Interviewer: The target is a response regulator from Legionella, possibly just one domain of it: MLNPIRILIVEDTRIAQLVVKAYMTHLGCIVDIAEDGKSAIENTTQTRYDLILMDIGLGDGPNGFEVTQYIKTHNALNKDTPIIALTSHGDSDIRQKAADAGMILFLRKPFTTAYAQQVMDYLKSHSLAK

The starting design is a 63-residue minibinder: DDEIRGEVASFMDIVREWYALNGLDLDDIAEEFEELVEAADEGDEDEVIEIMERVLELMQANL

Here is the predicted structure of the unmutated complex.
Amino acid sequence: MLNPIRILIVEDTRIAQLVVKAYMTHLGCIVDIAEDGKSAIENTTQTRYDLILMDIGLGDGPNGFEVTQYIKTHNALNKDTPIIALTSHGDSDIRQKAADAGMILFLRKPFTTAYAQQVMDYLKSHSLAK
Amino acid sequence: DDEIRGEVASFMDIVREWYALNGLDLDDIAEEFEELVEAADEGDEDEVIEIMERVLELMQANL
């Protein structure tokens, strides 16, 4: 049987978590939520994800850039998992930092139908290529 | 306030799309949508969260 698509949402704001959860549930995905960078590291150490949606501004503790860098360098399960930035701020400095950390897309909150299509397009092209 | 209203609008868009694609009747969730818009207009974040959680439970119950 095919494994279901499993998504991690890293987001400290409950309303934003619920918006993204609604979109990913619509796509038929299994959704896990990490409320901060520490929880994200714990989840990615224990579970392999097909995609990670990463809020840059995670409050106290490691931020989304630091979490991404850690996953990419230390995590056997998720070092190759696509990580997409999702943030309220979109200045060019933040976009460059996301690219430097290895995030494959940069999206502005709120999550939308158009963004869901971009995510599906990415997963389809990379999943089918394997 | 404006941030909450934007998030609520996006949430309602995907819920409408989900209901339409699964052949579900939007009248079944109309009261929740009215309450959600009102809570967002008032900036009542706790009420927005409570209603959104209720809506997600309804969506999952119909799967």

Where do they meet?

Designer: The binder's first and third helices lie against a target helix bearing Arg14, Ile15, Ala16, Leu18, Val19, Ala22, Tyr23 and His26. The first also reaches the target's Ser88 and its stretch from Pro110 to Thr113. All structures and binding outcomes here are computed, not measured. Each mutant is compared with the parent, the best design so far.

Interviewer: Does binding get worse or better with E7R+E45K?

Designer: Much worse, the prediction says. Both positions still touch the target's Ile15, but Arg7 loses Glu7's contacts with the target's Val19 and Pro110. The binder's hydrogen bonds to Ser88 and Tyr23 also go. Either charge reversal could be responsible.

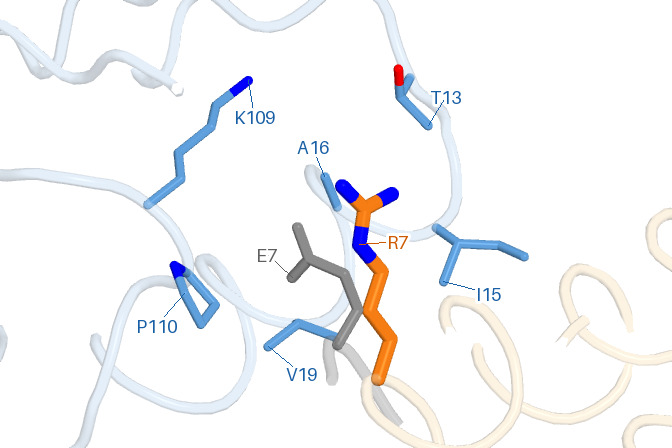
E7R beside the target's Ile15, Ala16, Val19 and Pro110, with the old side chain gray, the new one orange and target residues blue. Each close-up shows one of several predicted models, with close polar atoms joined by dashes; the text follows the consensus of the predictions, so the two can differ.

Interviewer: How does E17S+V48F compare with the parent?

Designer: It falls far short in predicted affinity. The binder's Glu17 hydrogen-bonds to the target's Thr113, and Val48 rests against its Ile15. The mutant has no reliable placement, so a shortened reach at 17 or crowding at 48 is only a guess.

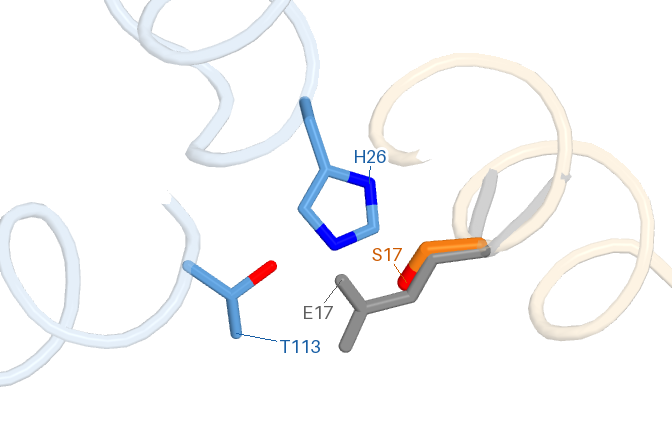
E17S, laid onto the parent's pose, with the target's His26 and Thr113.

Interviewer: Does I4S make the binder stickier?

Designer: No, far less sticky in the model. The binder's Ile4 sits against the target's Ile15, which serine hardly reaches. The hydrogen bond to Ser88 and two contacts with Pro110 vanish too, suggesting that isoleucine helps seat the first helix.

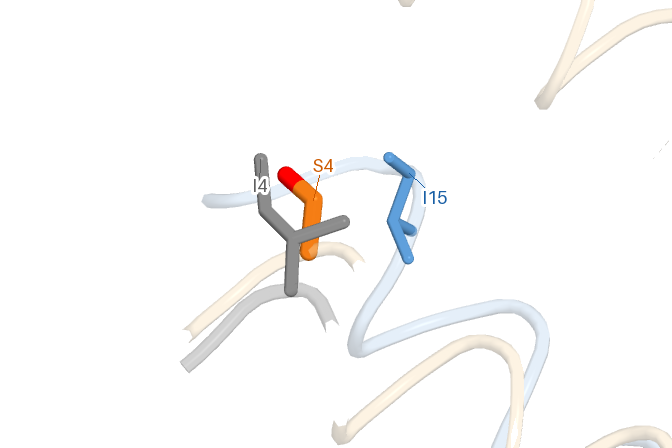
I4S with the target's Ile15.

Interviewer: Is L63N predicted to bind more strongly?

Designer: Yes, it appears to, and it becomes the parent. Neither residue at the binder's tail makes lasting contact with the target, so the contacts don't explain the gain.

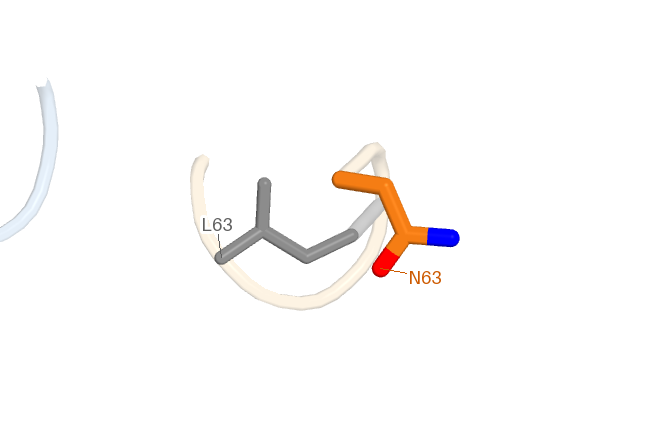
L63N, with no target residue close enough to be drawn.

Interviewer: Is I4N+F11E+E53F a downgrade?

Designer: Yes, a large predicted downgrade, with no dependable binding arrangement. In the parent, Ile4 meets the target's Ile15, Phe11 covers its Val19 and Ala22, and Glu53 forms a salt bridge with its Arg14. Two hydrophobic side chains and a charge pair go at once, so I can't apportion blame.

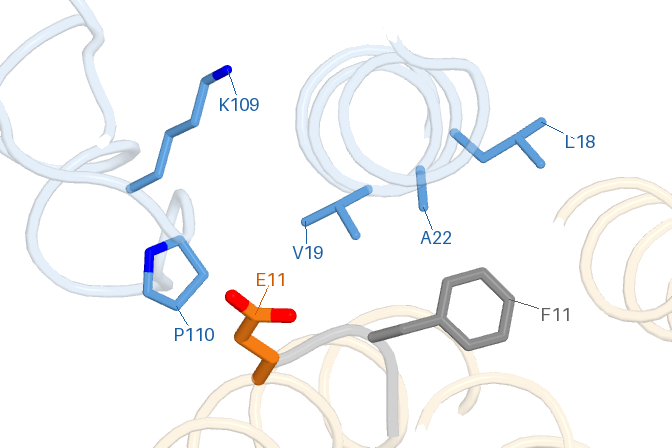
F11E, laid onto the parent's pose, near the target's Leu18, Val19 and Ala22.

Interviewer: True or false: G6N+E45D changes binding very little.

Designer: True, as modelled, so the parent stays. The binder's Asn6 leans on the target's Pro110, which glycine only grazes, and Asp45 keeps Glu45's contact with Ile15. The binder's Glu17 also regains its hydrogen bond to Thr113. Added contacts need not bring a gain.

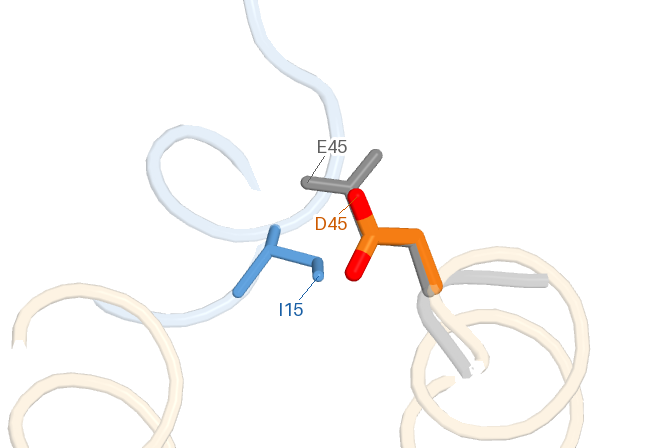
E45D with the target's Ile15.

Interviewer: Is binding worse or better with W18F?

Designer: Most likely neither, by prediction, and it isn't kept. Both rings at binder position 18 lie against the target's His26, so the smaller aromatic seems sufficient.

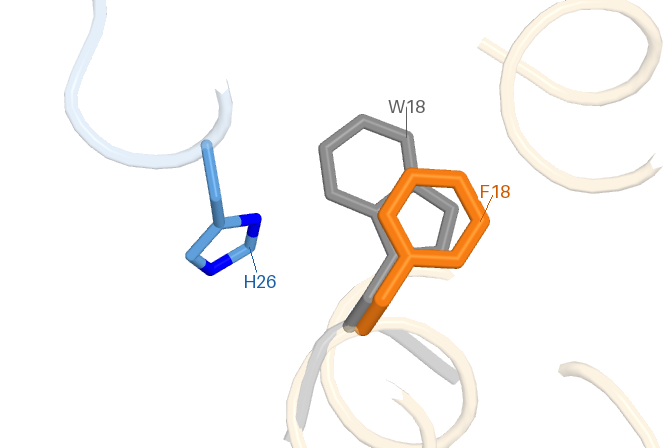
W18F with the target's His26.

Interviewer: How does W18F+L21D+A39G compare?

Designer: It is predicted to outperform the parent, and all three replacements carry forward. The binder's Leu21 only brushes the target's His26, whereas Asp21 sits against it and makes a hydrogen bond, as a carboxylate readily does with histidine. Phe18 keeps its His26 contact, and position 39, in the second helix, stays off the interface. Since W18F alone is neutral, Asp21 is a plausible cause, but it isn't isolated.

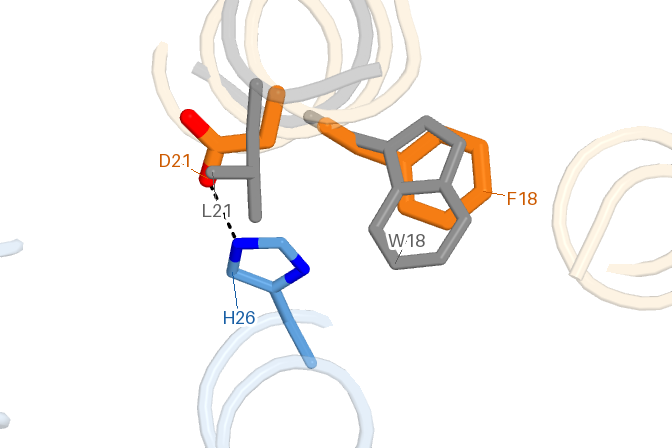
W18F and L21D with the target's His26.

Interviewer: Is F11N+E17Q+E53D any stickier?

Designer: No, it is expected to be much less sticky, and its position on the target is uncertain. The binder loses the Phe11 ring over the target's Val19 and Ala22, while the acid that pairs with Arg14 is shortened. Glu17 only skims the target's His26 and Thr113 in this parent. Any of the three might contribute.

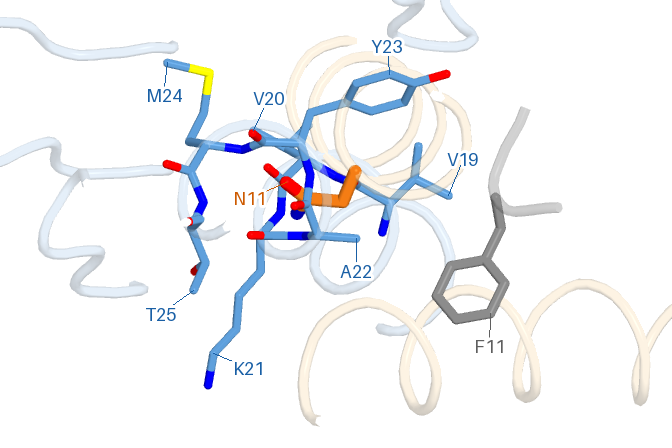
F11N, laid onto the parent's pose, near the target's Val19, Ala22 and Tyr23.

Interviewer: Is D13N predicted to bind more strongly?

Designer: No, it appears comparable, and the parent stands. Either residue at binder position 13 just grazes the target's Tyr23, so that charge seems to matter little.

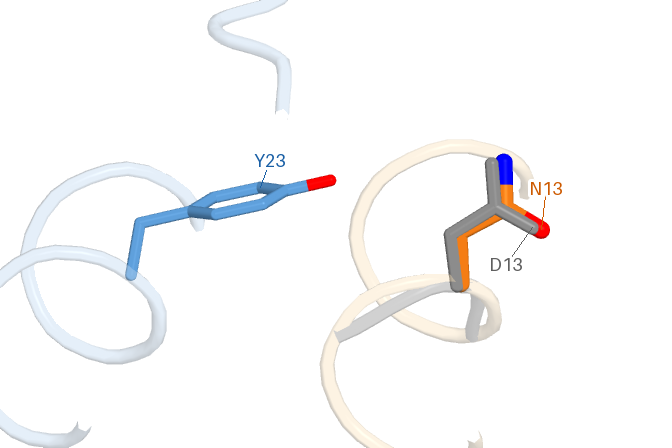
D13N with the target's Tyr23.

Interviewer: Should S10T+E31T count as a downgrade?

Designer: Yes, a steep one in the prediction. The binder's Ser10 hydrogen-bonds to the target's Tyr23 and the backbone of Phe111, and touches Pro110. Thr10 merely rests on Tyr23, and the binder's Glu7 loses its hold on Ala16, Val19 and Pro110. Position 31 has no stable target contact either way, so I suspect threonine's extra methyl at 10, though it isn't tested alone.

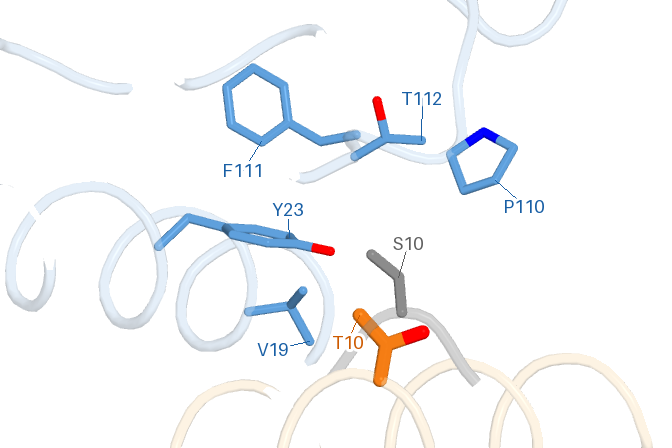
S10T among the target's Val19, Tyr23, Pro110 and Phe111.

Interviewer: True or false: E17G makes little difference.

Designer: False; predicted binding deteriorates sharply. The binder's Glu17 only skims the target's His26 and Thr113, and glycine still grazes His26. Yet the binder's Ser10 loses its hydrogen bonds to Tyr23, and Glu7 leaves Pro110. Glycine favors helices poorly, so it may unsettle the one carrying those residues.

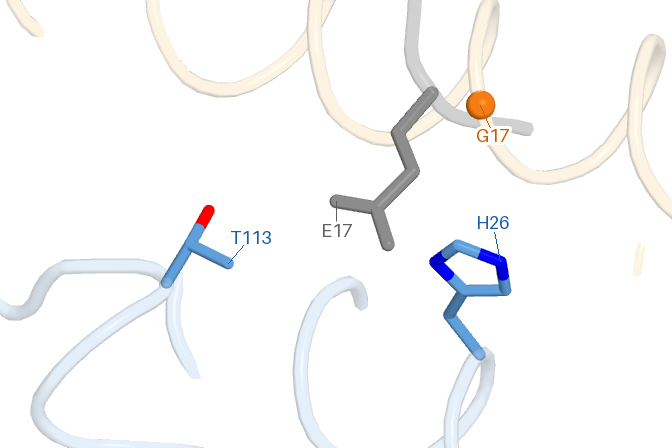
E17G with the target's His26 and Thr113.

Interviewer: Worse or better with D13N+L56I?

Designer: Worse, most likely, going by the model. The binder's Asn13 still grazes the target's Tyr23, and Ile56 meets Leu18 and Ala22 just as leucine does. D13N alone is neutral, which points to L56I, although the contacts show no reason.

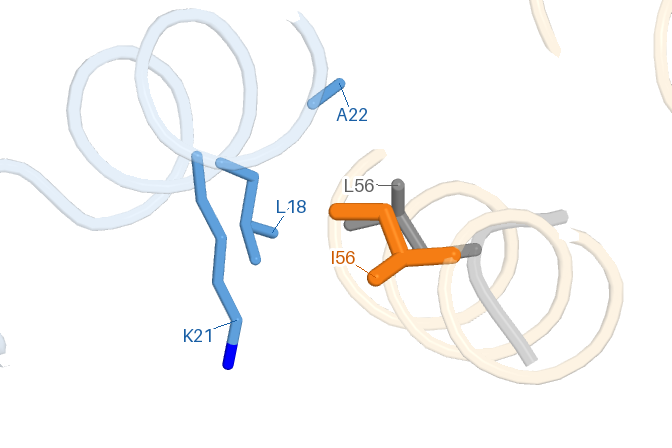
L56I with the target's Leu18, Lys21 and Ala22.

Interviewer: How does I4L+D21S compare?

Designer: Its computed affinity falls well short of the parent's. The binder's Leu4 still meets the target's Ile15, but Ser21 hardly reaches His26 and loses aspartate's hydrogen bond. This pair alone can't show which replacement matters.

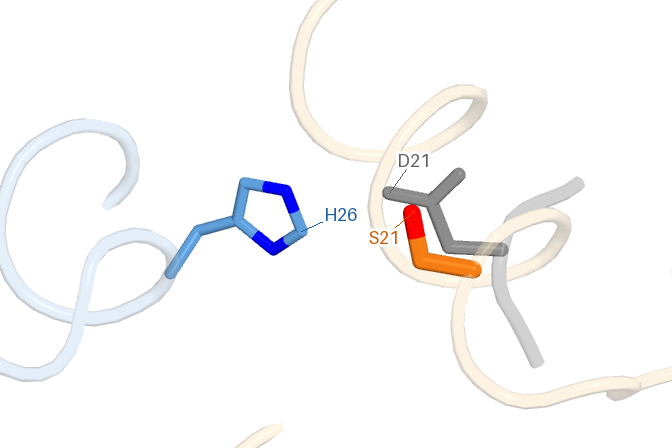
D21S with the target's His26.

Interviewer: Does I4L by itself make the binder stickier?

Designer: No, it is modelled as far less sticky. Here Leu4 scarcely touches the target's Ile15, while the binder's Glu7 loses Ala16 and Ser10 loses Pro110. Isoleucine's shape seems to matter beyond its hydrophobicity. The previous mutant's drop therefore can't be pinned on D21S.

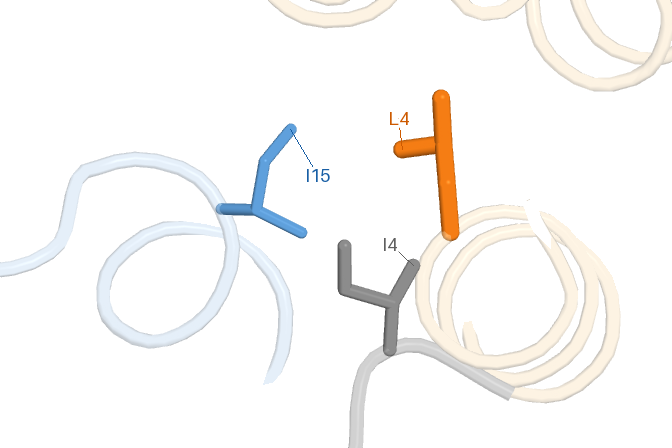
I4L with the target's Ile15.

Interviewer: Is L56A+Q60E predicted to bind more strongly?

Designer: Yes, it appears stronger, and it becomes the parent. The binder's Ala56 gives up leucine's contacts with the target's Leu18 and Ala22, position 60 has no lasting contact before or after, and Glu7 loses Val19. Those losses don't explain a gain. Alanine's liking for helices or the added negative charge might help, but the two aren't separated.

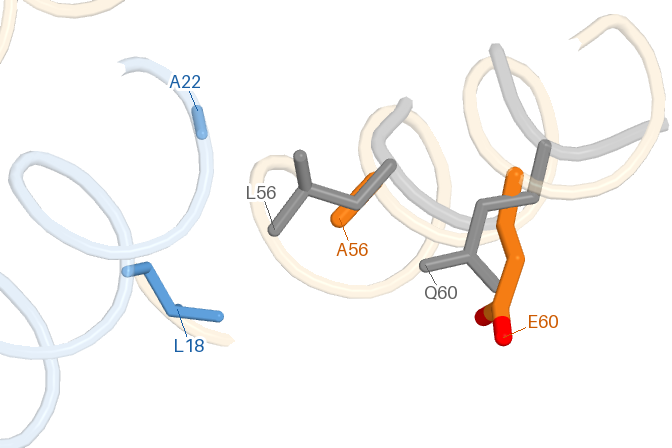
L56A and Q60E with the target's Leu18 and Ala22.

Interviewer: Is F11I a downgrade?

Designer: Yes, a major predicted downgrade. The binder's Phe11 spans the target's Val19 and Ala22, while isoleucine reaches only Val19. The binder's Glu7 regains Val19, but that apparently can't replace the ring's broad coverage.

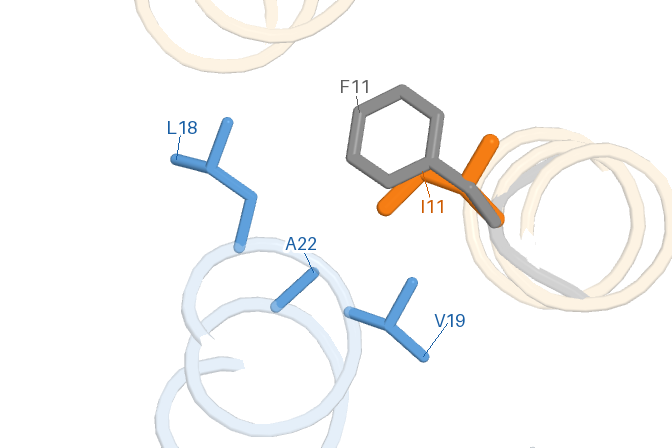
F11I with the target's Leu18, Val19 and Ala22.

Interviewer: Which design is best overall?

Designer: The one carrying W18F+L21D+A39G+L56A+Q60E+L63N. It has a confidently modelled interface and is predicted to bind far better than the start. Its sequence is: DDEIRGEVASFMDIVREFYADNGLDLDDIAEEFEELVEGADEGDEDEVIEIMERVAELMEANN

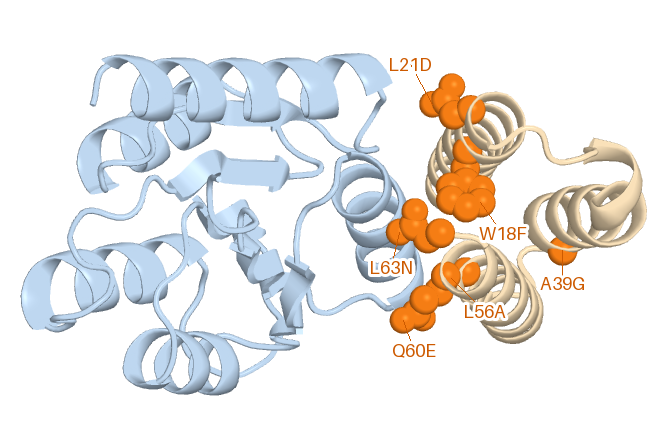
The final complex, with the target pale blue, the binder pale orange and side chains that differ from the start as orange spheres.

Interviewer: What does this target want from a binder?

Designer: The predictions favor hydrophobic cover along the target's helix, with polar anchors around it. On the binder's first helix, that means Ile4 against the target's Ile15, Phe11 across Val19 and Ala22, and Ile14 against Ala22, Tyr23 and His26. Small Ser10 bonds to the target's Tyr23 and Phe111, Glu3 bonds to Ser88, and Glu7 rests by Pro110. The target's His26 takes an aromatic at binder position 18 and, in the best design, an aspartate at 21.

On the third helix, Val48, Ile49 and Met52 surround the target's Ile15, and Glu53 pairs with its Arg14, though none is tested alone. A large side chain at binder position 56 appears unnecessary.

The predictions argue against serine or leucine at binder position 4, isoleucine at 11 and glycine at 17. With less certainty, since they come in combinations, they also disfavor threonine at 10, polar residues at 11, isoleucine at 56, and positive charges at 7 and 45 together.